# Design review: a minibinder for a Massilia histidine kinase

The starting design is a helical minibinder of 63 residues. Its target is a fused histidine kinase with GAF domain/response regulator receiver from Massilia, and the sequence used may be a single domain of that protein.

Target sequence: MDQLLLHEPTPRVLVVDDNVDAADILATLLSVFDCTVQVAYSGSEALALGEALRPQLVILDLDMPGMDGCETARRMREQSWGPQACIAALTAWSGGDIPCCIVEAGMDYHFTKPMRVDALVDILAALRA

Starting design: SPIEEKYFSIPDRETRQSAARSVDLYKNGNPKEGVELFLEVAKSLTRKERMEVMEYALDMLGL

The binder rests mainly on its third and fourth helices. From helix 3, Val35, Phe38 and Ala42 lie along the target helix that carries Thr28, Leu29 and Val32. Helix 4 spans a largely nonpolar surface from target Leu29 and Phe33 to Met115, Val117 and Val121. The binder's last residue, Leu63, makes a backbone-to-backbone hydrogen bond with target Met115.

All structures and effects on binding here come from a model's predictions, not from measurement. Each variant is built on and compared with the reference, meaning the best design up to that point.

## Glu55 to Gln

Binder Glu55, in helix 4, lies against target Val117. With glutamine in its place, the design is far more likely to bind, by the model, and becomes the reference.

Gln55 hydrogen-bonds to the backbone of target Met115 and Val117, and also to Arg116, while binder Met51 gains contact with target Asp118. An amide can both donate and accept hydrogen bonds, whereas a carboxylate only accepts, which probably makes glutamine the better partner for this exposed backbone.

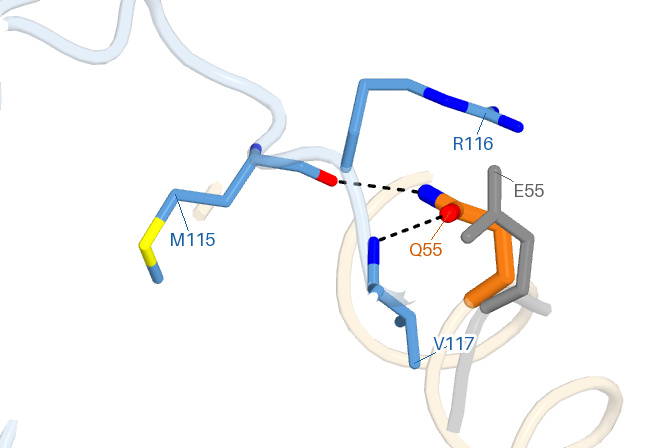
Binder Glu55 (gray, old) to Gln (orange, new), with target Met115, Arg116 and Val117 in blue. In every panel, a dashed line is a polar contact in that particular model; a bond that most other predictions lack is treated as absent in the text.

## Tyr26 to Glu and Arg47 to Pro

In the reference, binder Tyr26 in helix 2 touches target Asp21 and Ile25 and hydrogen-bonds to the Asp21 backbone. Binder Arg47, in helix 4, leans on target Phe33. The model finds the double variant about as likely to bind, so the reference stands.

Glu26 still reaches target Ile25, Pro47 only grazes Phe33, and binder Leu58 picks up target Val117. Neither original side chain seems essential, although the changes could offset each other.

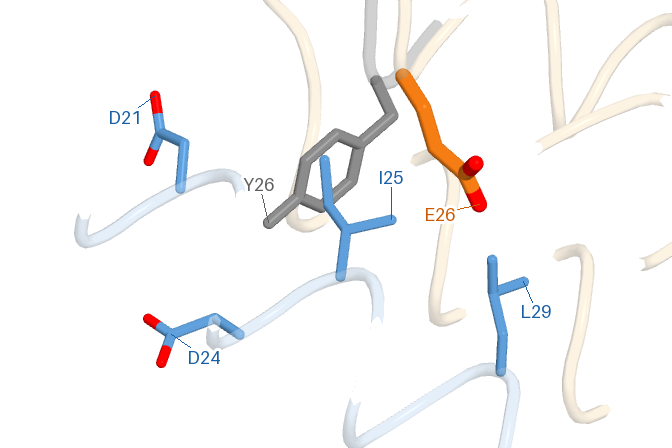
Binder Tyr26 to Glu, with target Asp21, Asp24, Ile25 and Leu29.

## Gln55 to Ile

Isoleucine replaces binder Gln55, the hydrogen-bonding partner of target Met115, Arg116 and Val117. By the model, binding becomes far less likely.

The binder cannot be placed with confidence, so its new contacts are unknown. A nonpolar side chain cannot make the amide's hydrogen bonds, which is the probable cost.

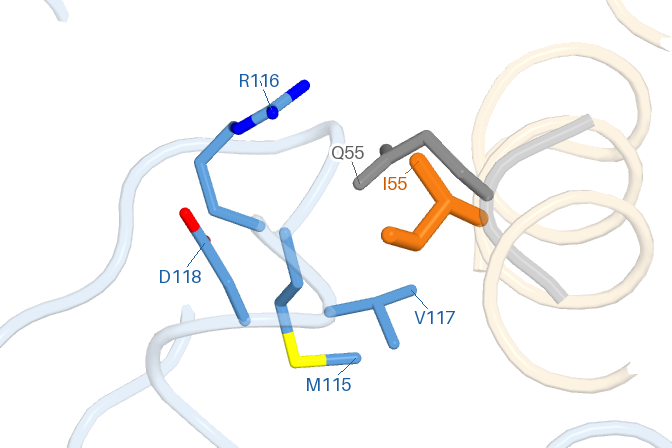
Binder Gln55 to Ile, overlaid on the reference pose, with target Met115, Arg116, Val117 and Asp118.

## Tyr26 to Arg

Binder Tyr26, which meets target Asp21 and Ile25, becomes arginine. This variant is less likely to bind, according to the model.

Arg26 makes no consistent contact with the target. Since the tolerated glutamate variant keeps its contact with target Ile25, losing that one may matter more than losing Asp21.

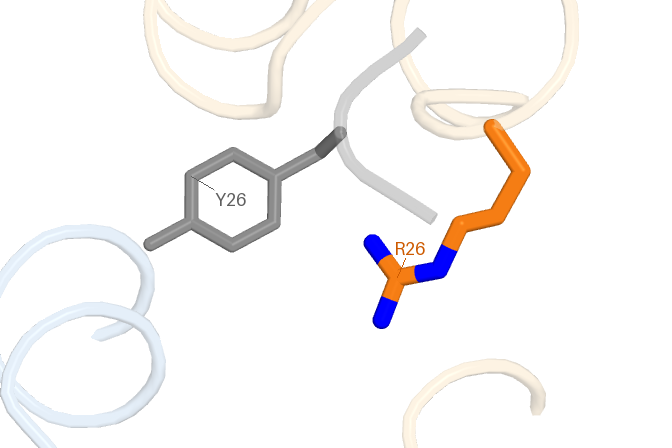
Binder Tyr26 to Arg, with the old binder overlaid on the new pose and no target residue near enough to draw.

## Gln55 to Tyr

Here tyrosine takes over from binder Gln55, whose amide bonds to the target from Met115 to Val117. The model rates the result far less likely to bind.

No reliable pose emerges. Tyrosine can hydrogen-bond, but its hydroxyl sits at the end of a bulky ring. Taken with glutamate and isoleucine, this suggests that the site needs both the size and the bonding pattern of glutamine.

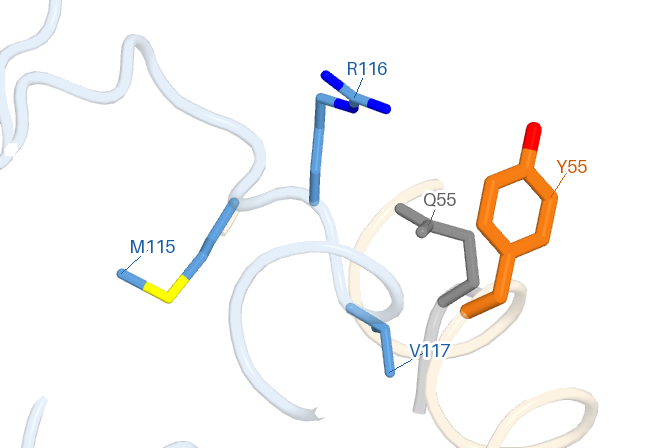
Binder Gln55 to Tyr, with target Met115, Arg116 and Val117.

## Leu39 to Ile and Leu58 to Ile

Two binder leucines become isoleucine: Leu39 in helix 3, which touches target Thr28, and Leu58 in helix 4, which touches target Met115. Together the changes make binding less likely in the model.

Both contacts survive and Ile58 adds target Pro114, but binder Arg50 no longer packs against target Val32. Branching closer to the backbone may shift how the helices sit, though neither change can be singled out.

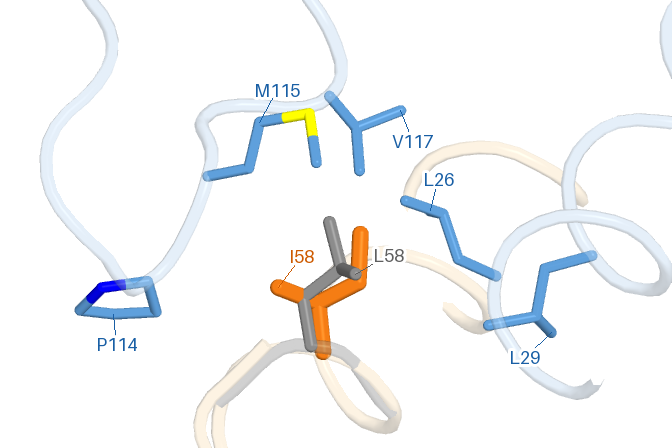
Binder Leu58 to Ile, with target Leu26, Leu29, Pro114, Met115 and Val117.

## Met54 to Leu

Binder Met54 reaches from helix 4 into a hydrophobic patch formed by target Leu29, Leu30, Phe33 and Val117. With leucine there, the model judges the design less likely to bind.

Leu54 loses target Leu30 and keeps the rest. Both side chains are nonpolar, so shape is the likelier cause: leucine's forked end may fit less comfortably than flexible methionine.

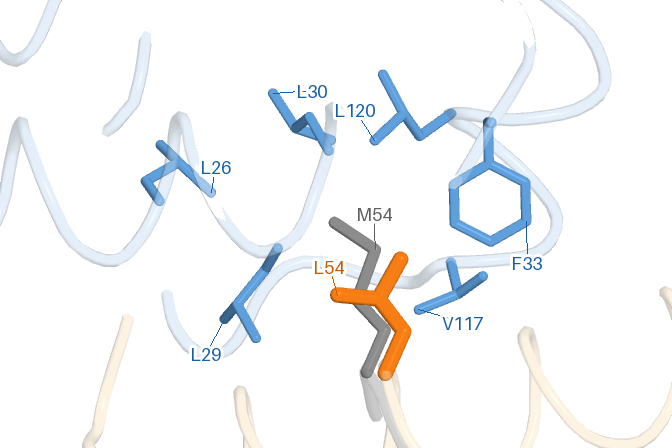
Binder Met54 to Leu, with target Leu26, Leu29, Leu30, Phe33, Val117 and Leu120.

## Gly62 to Ser

Gly62, in the binder's closing loop, only brushes target Lys113. Serine leaves the modelled likelihood of binding about the same and is not kept.

Ser62 is just as marginal a contact, and binder Leu58 gains target Val117. The position appears too peripheral for a small side chain to matter.

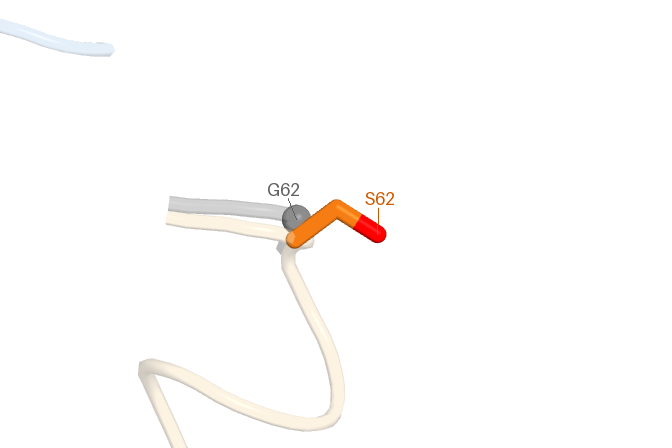
Binder Gly62 to Ser, with no target residue near enough to draw.

## Phe38 to Met

The ring of binder Phe38, in helix 3, covers target Thr28, Leu29 and Val32. Exchanging it for methionine gives a variant that is less likely to bind, by the model.

Met38 retains only target Leu29, which binder Leu58 now touches as well. A slender chain probably cannot cover this helix face as a broad ring does.

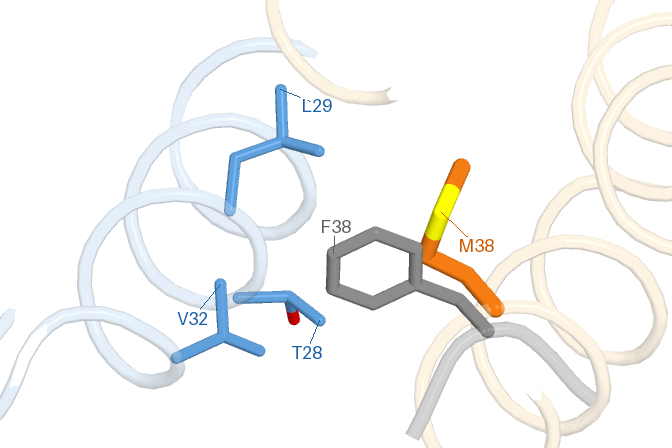
Binder Phe38 to Met, with target Thr28, Leu29 and Val32.

## Phe38 to Thr and Met54 to Phe

This variant removes the ring of binder Phe38 from target Thr28, Leu29 and Val32, and puts one in place of binder Met54, which meets target Leu29, Leu30, Phe33 and Val117. Binding is predicted to be less likely.

Thr38 scarcely reaches target Leu29, although binder Val35 now touches it. Phe54 meets target Leu29, Val32 and Phe33, while binder Arg50 loses its hydrogen bond to Val32 and its contact with Phe33. The relocated ring seems a poor substitute, but the two effects cannot be separated.

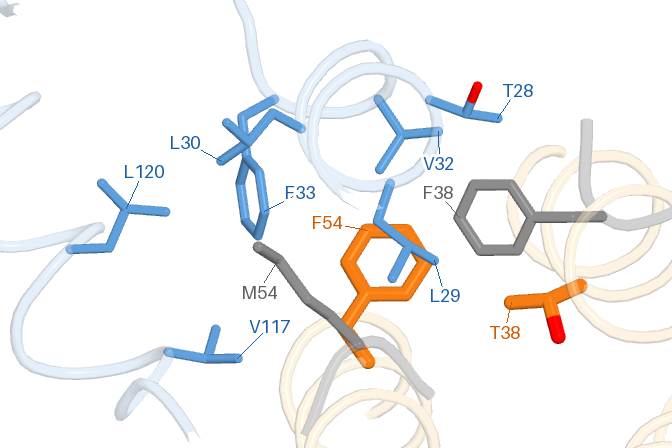
Binder Met54 to Phe and Phe38 to Thr, with target Thr28, Leu29, Leu30, Val32, Phe33, Val117 and Leu120.

## Met54 to Leu and Leu63 to Tyr

Leucine replaces binder Met54 in the patch around target Leu29 and Phe33. Tyrosine replaces binder Leu63, which touches target Ala22 and pairs with the Met115 backbone. In the model, this combination is far less likely to bind.

Leu54 again loses target Leu30, and binder Ala57 comes off target Leu29. Tyr63 keeps the old contacts, touches target Leu26, and hydrogen-bonds to target Asp17 and the Ala23 backbone. The drop exceeds that for Leu54 alone, so tyrosine probably adds a cost, one that its extra contacts do not explain.

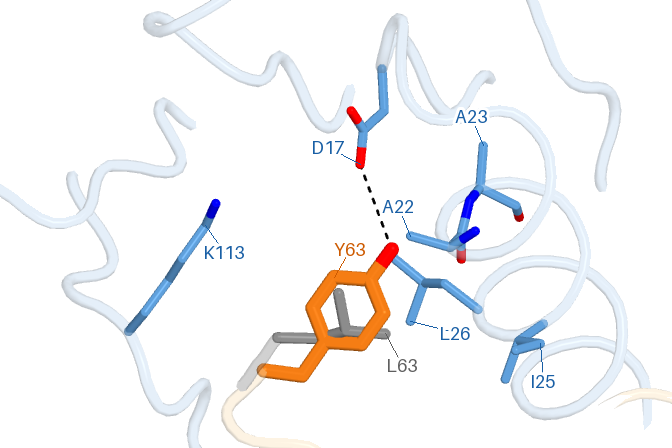
Binder Leu63 to Tyr, with target Asp17, Ala22, Ala23, Ile25, Leu26 and Lys113.

## Met51 to Phe

Binder Met51, in helix 4, lies among target Phe33, Val117, Asp118 and Val121. Phenylalanine here makes the design less likely to bind, by the model.

Phe51 keeps the nonpolar neighbors but loses target Asp118. A rigid ring may follow this surface less closely than methionine can.

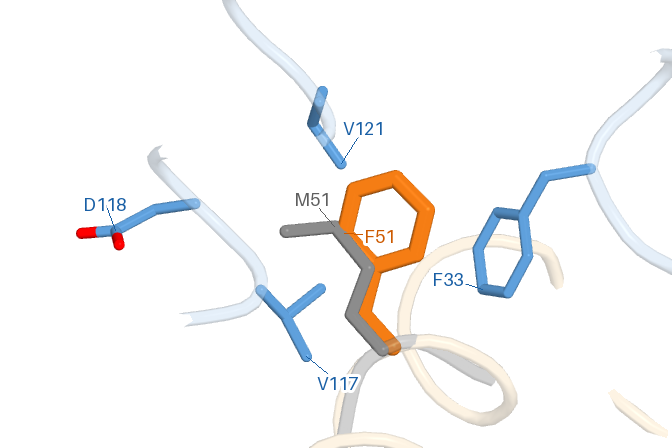
Binder Met51 to Phe, with target Phe33, Val117, Asp118 and Val121.

## Val35 to Leu and Arg47 to Phe

Binder Val35 sits against target Thr28, and binder Arg47 against target Phe33. With leucine and phenylalanine in their respective places, the model sees binding as about equally likely, and neither change is carried forward.

Both keep their partners, with Leu35 adding target Ile25 and Phe47 adding target Val121. Extra nonpolar contact at these positions apparently brings little net benefit.

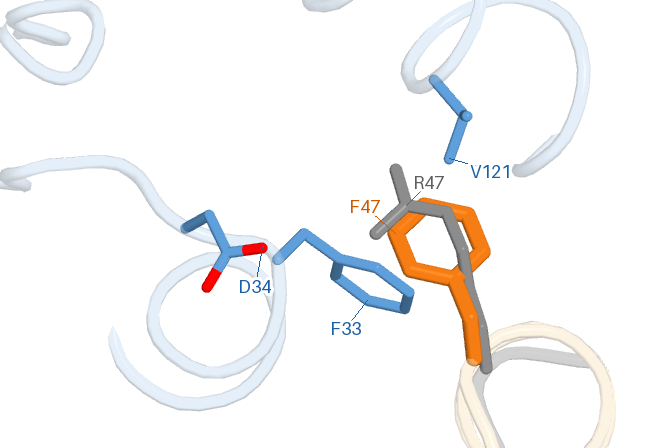
Binder Arg47 to Phe, with target Phe33, Asp34 and Val121.

## Arg50 to Glu

Binder Arg50, in helix 4, lies along target Val32 and Phe33 and hydrogen-bonds to the Val32 backbone. Reversing its charge with glutamate makes binding less likely, as modelled.

Glu50 hardly reaches target Val32. Binder Ala42, Met54 and Ala57 also lose target Val32, Leu30 and Leu29, respectively. A shorter, acidic side chain is probably a poor partner for a backbone carbonyl, and nearby packing seems to loosen with it.

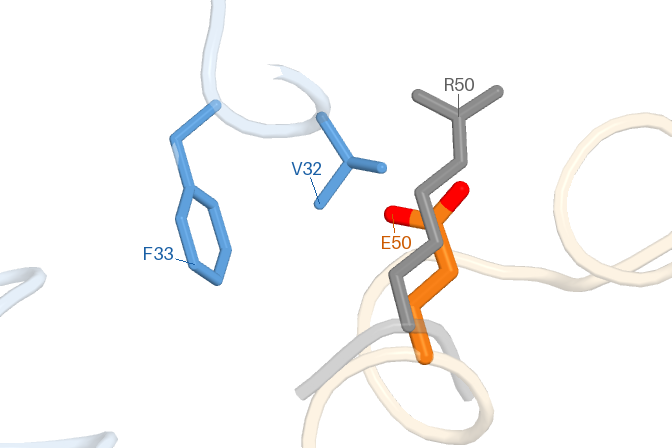
Binder Arg50 to Glu, with target Val32 and Phe33.

## Arg50 to Lys

Lysine now replaces binder Arg50 beside target Val32 and Phe33. By the model, the variant is about as likely to bind as the reference, so arginine stays.

Lys50 touches both target residues without the backbone hydrogen bond. Set beside glutamate, this suggests that a long, positive side chain matters more than that particular bond.

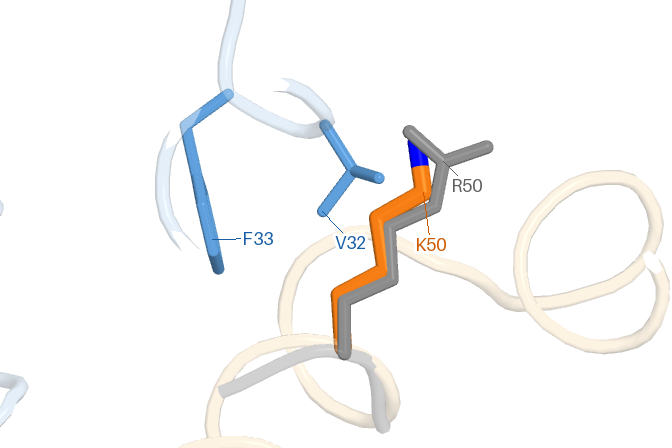
Binder Arg50 to Lys, with target Val32 and Phe33.

## Leu39 to Phe

Binder Leu39, next to target Thr28, becomes phenylalanine. The model considers this design less likely to bind.

Phe39 keeps target Thr28 and adds Val32, so the contacts do not account for the result. The ring may simply be too bulky here.

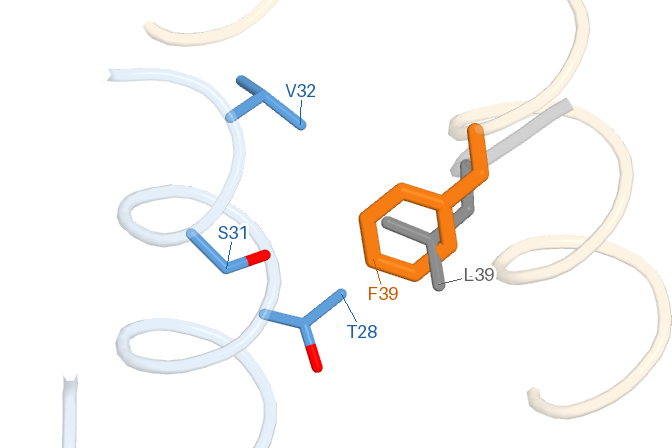
Binder Leu39 to Phe, with target Thr28, Ser31 and Val32.

## Met54 to Val

Valine takes the place of binder Met54 among target Leu29, Leu30, Phe33 and Val117. The variant is more likely to bind, by the model, and becomes the reference, carrying Gln55 with it.

Val54 loses target Leu30 and keeps the others, while binder Leu58 gains target Leu29. Leu54 has the same partners with the opposite outcome, so those partners alone cannot explain it. Compact valine may let helix 4 settle against the target in a way that longer side chains do not.

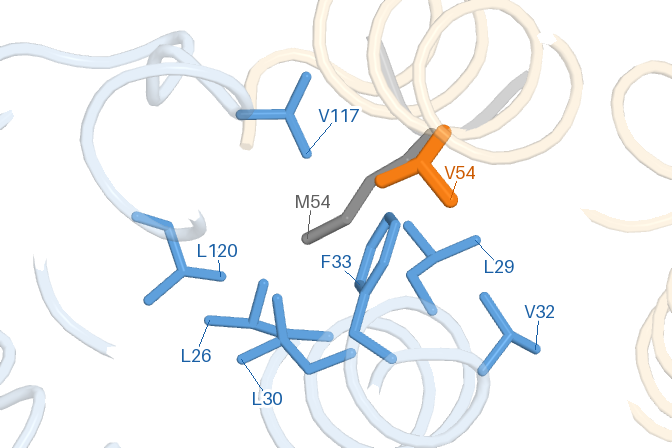
Binder Met54 to Val, with target Leu26, Leu29, Leu30, Val32, Phe33, Val117 and Leu120.

## Tyr26 to Ile and Pro31 to Val

In this reference, binder Tyr26 touches only target Ile25, and binder Pro31, in helix 3, has no lasting contact with the target. With isoleucine and valine in their respective places, the model finds binding more likely, and both changes are kept.

Ile26 and Val31 each rest against target Ile25, plausibly giving it a snugger nonpolar surround. Removing proline could also alter the local backbone. Neither change is tested alone, so the gain belongs to the pair.

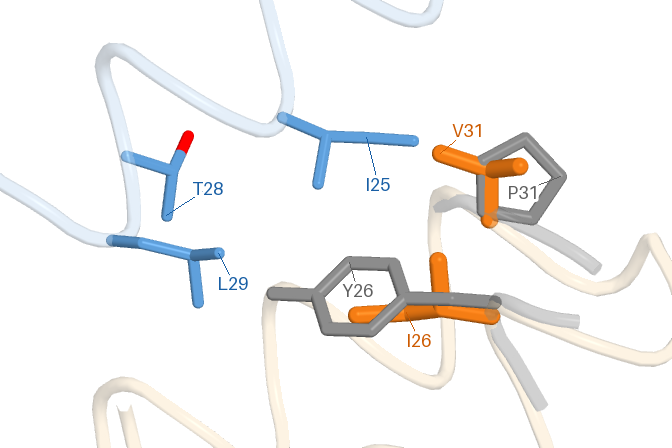
Binder Tyr26 to Ile and Pro31 to Val, with target Ile25, Thr28 and Leu29.

## The final design

The best design combines Tyr26 to Ile, Pro31 to Val, Met54 to Val and Glu55 to Gln. By the model, it is far more likely to bind than the starting design, and its interface is predicted with confidence.

Final sequence: SPIEEKYFSIPDRETRQSAARSVDLIKNGNVKEGVELFLEVAKSLTRKERMEVVQYALDMLGL

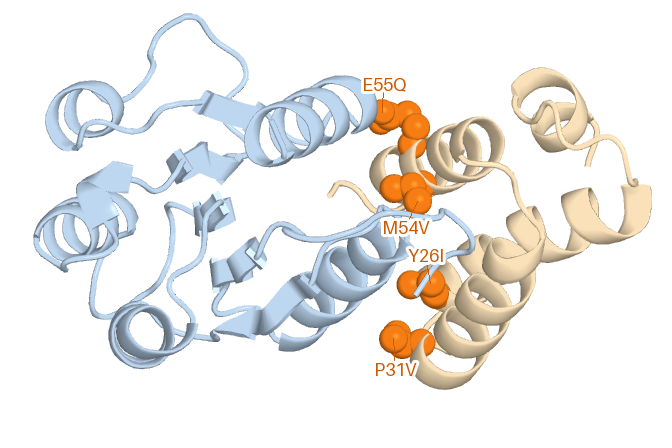
The final complex, with the target pale blue, the binder pale orange and side chains that differ from the start as orange spheres.

## What this target wants from a binder

The predictions most strongly favor glutamine at binder position 55, hydrogen-bonding to the backbone of target Met115 and Val117. Glutamate, isoleucine and tyrosine all fall far behind.

Around it, they favor nonpolar side chains of the appropriate shape. Binder Phe38 spreads over target Thr28, Leu29 and Val32, compact Val54 sits among target Leu29, Phe33 and Val117, and flexible Met51 extends toward target Asp118 and Val121. Binder Ile26 and Val31 together cover target Ile25. Position 50 suits arginine or lysine beside target Val32, and leucine remains the preferred choice at 39, 58 and 63, though the evidence for the last two comes from paired changes. Binder positions 35, 47 and 62 appear tolerant of the changes tried.

The predictions argue against arginine at binder position 26, glutamate at 50, leucine at 54 and removing the ring at 38. They also disfavor the aromatic replacements tried at 39, 51 and probably 63, even where the larger side chain touches more of the target.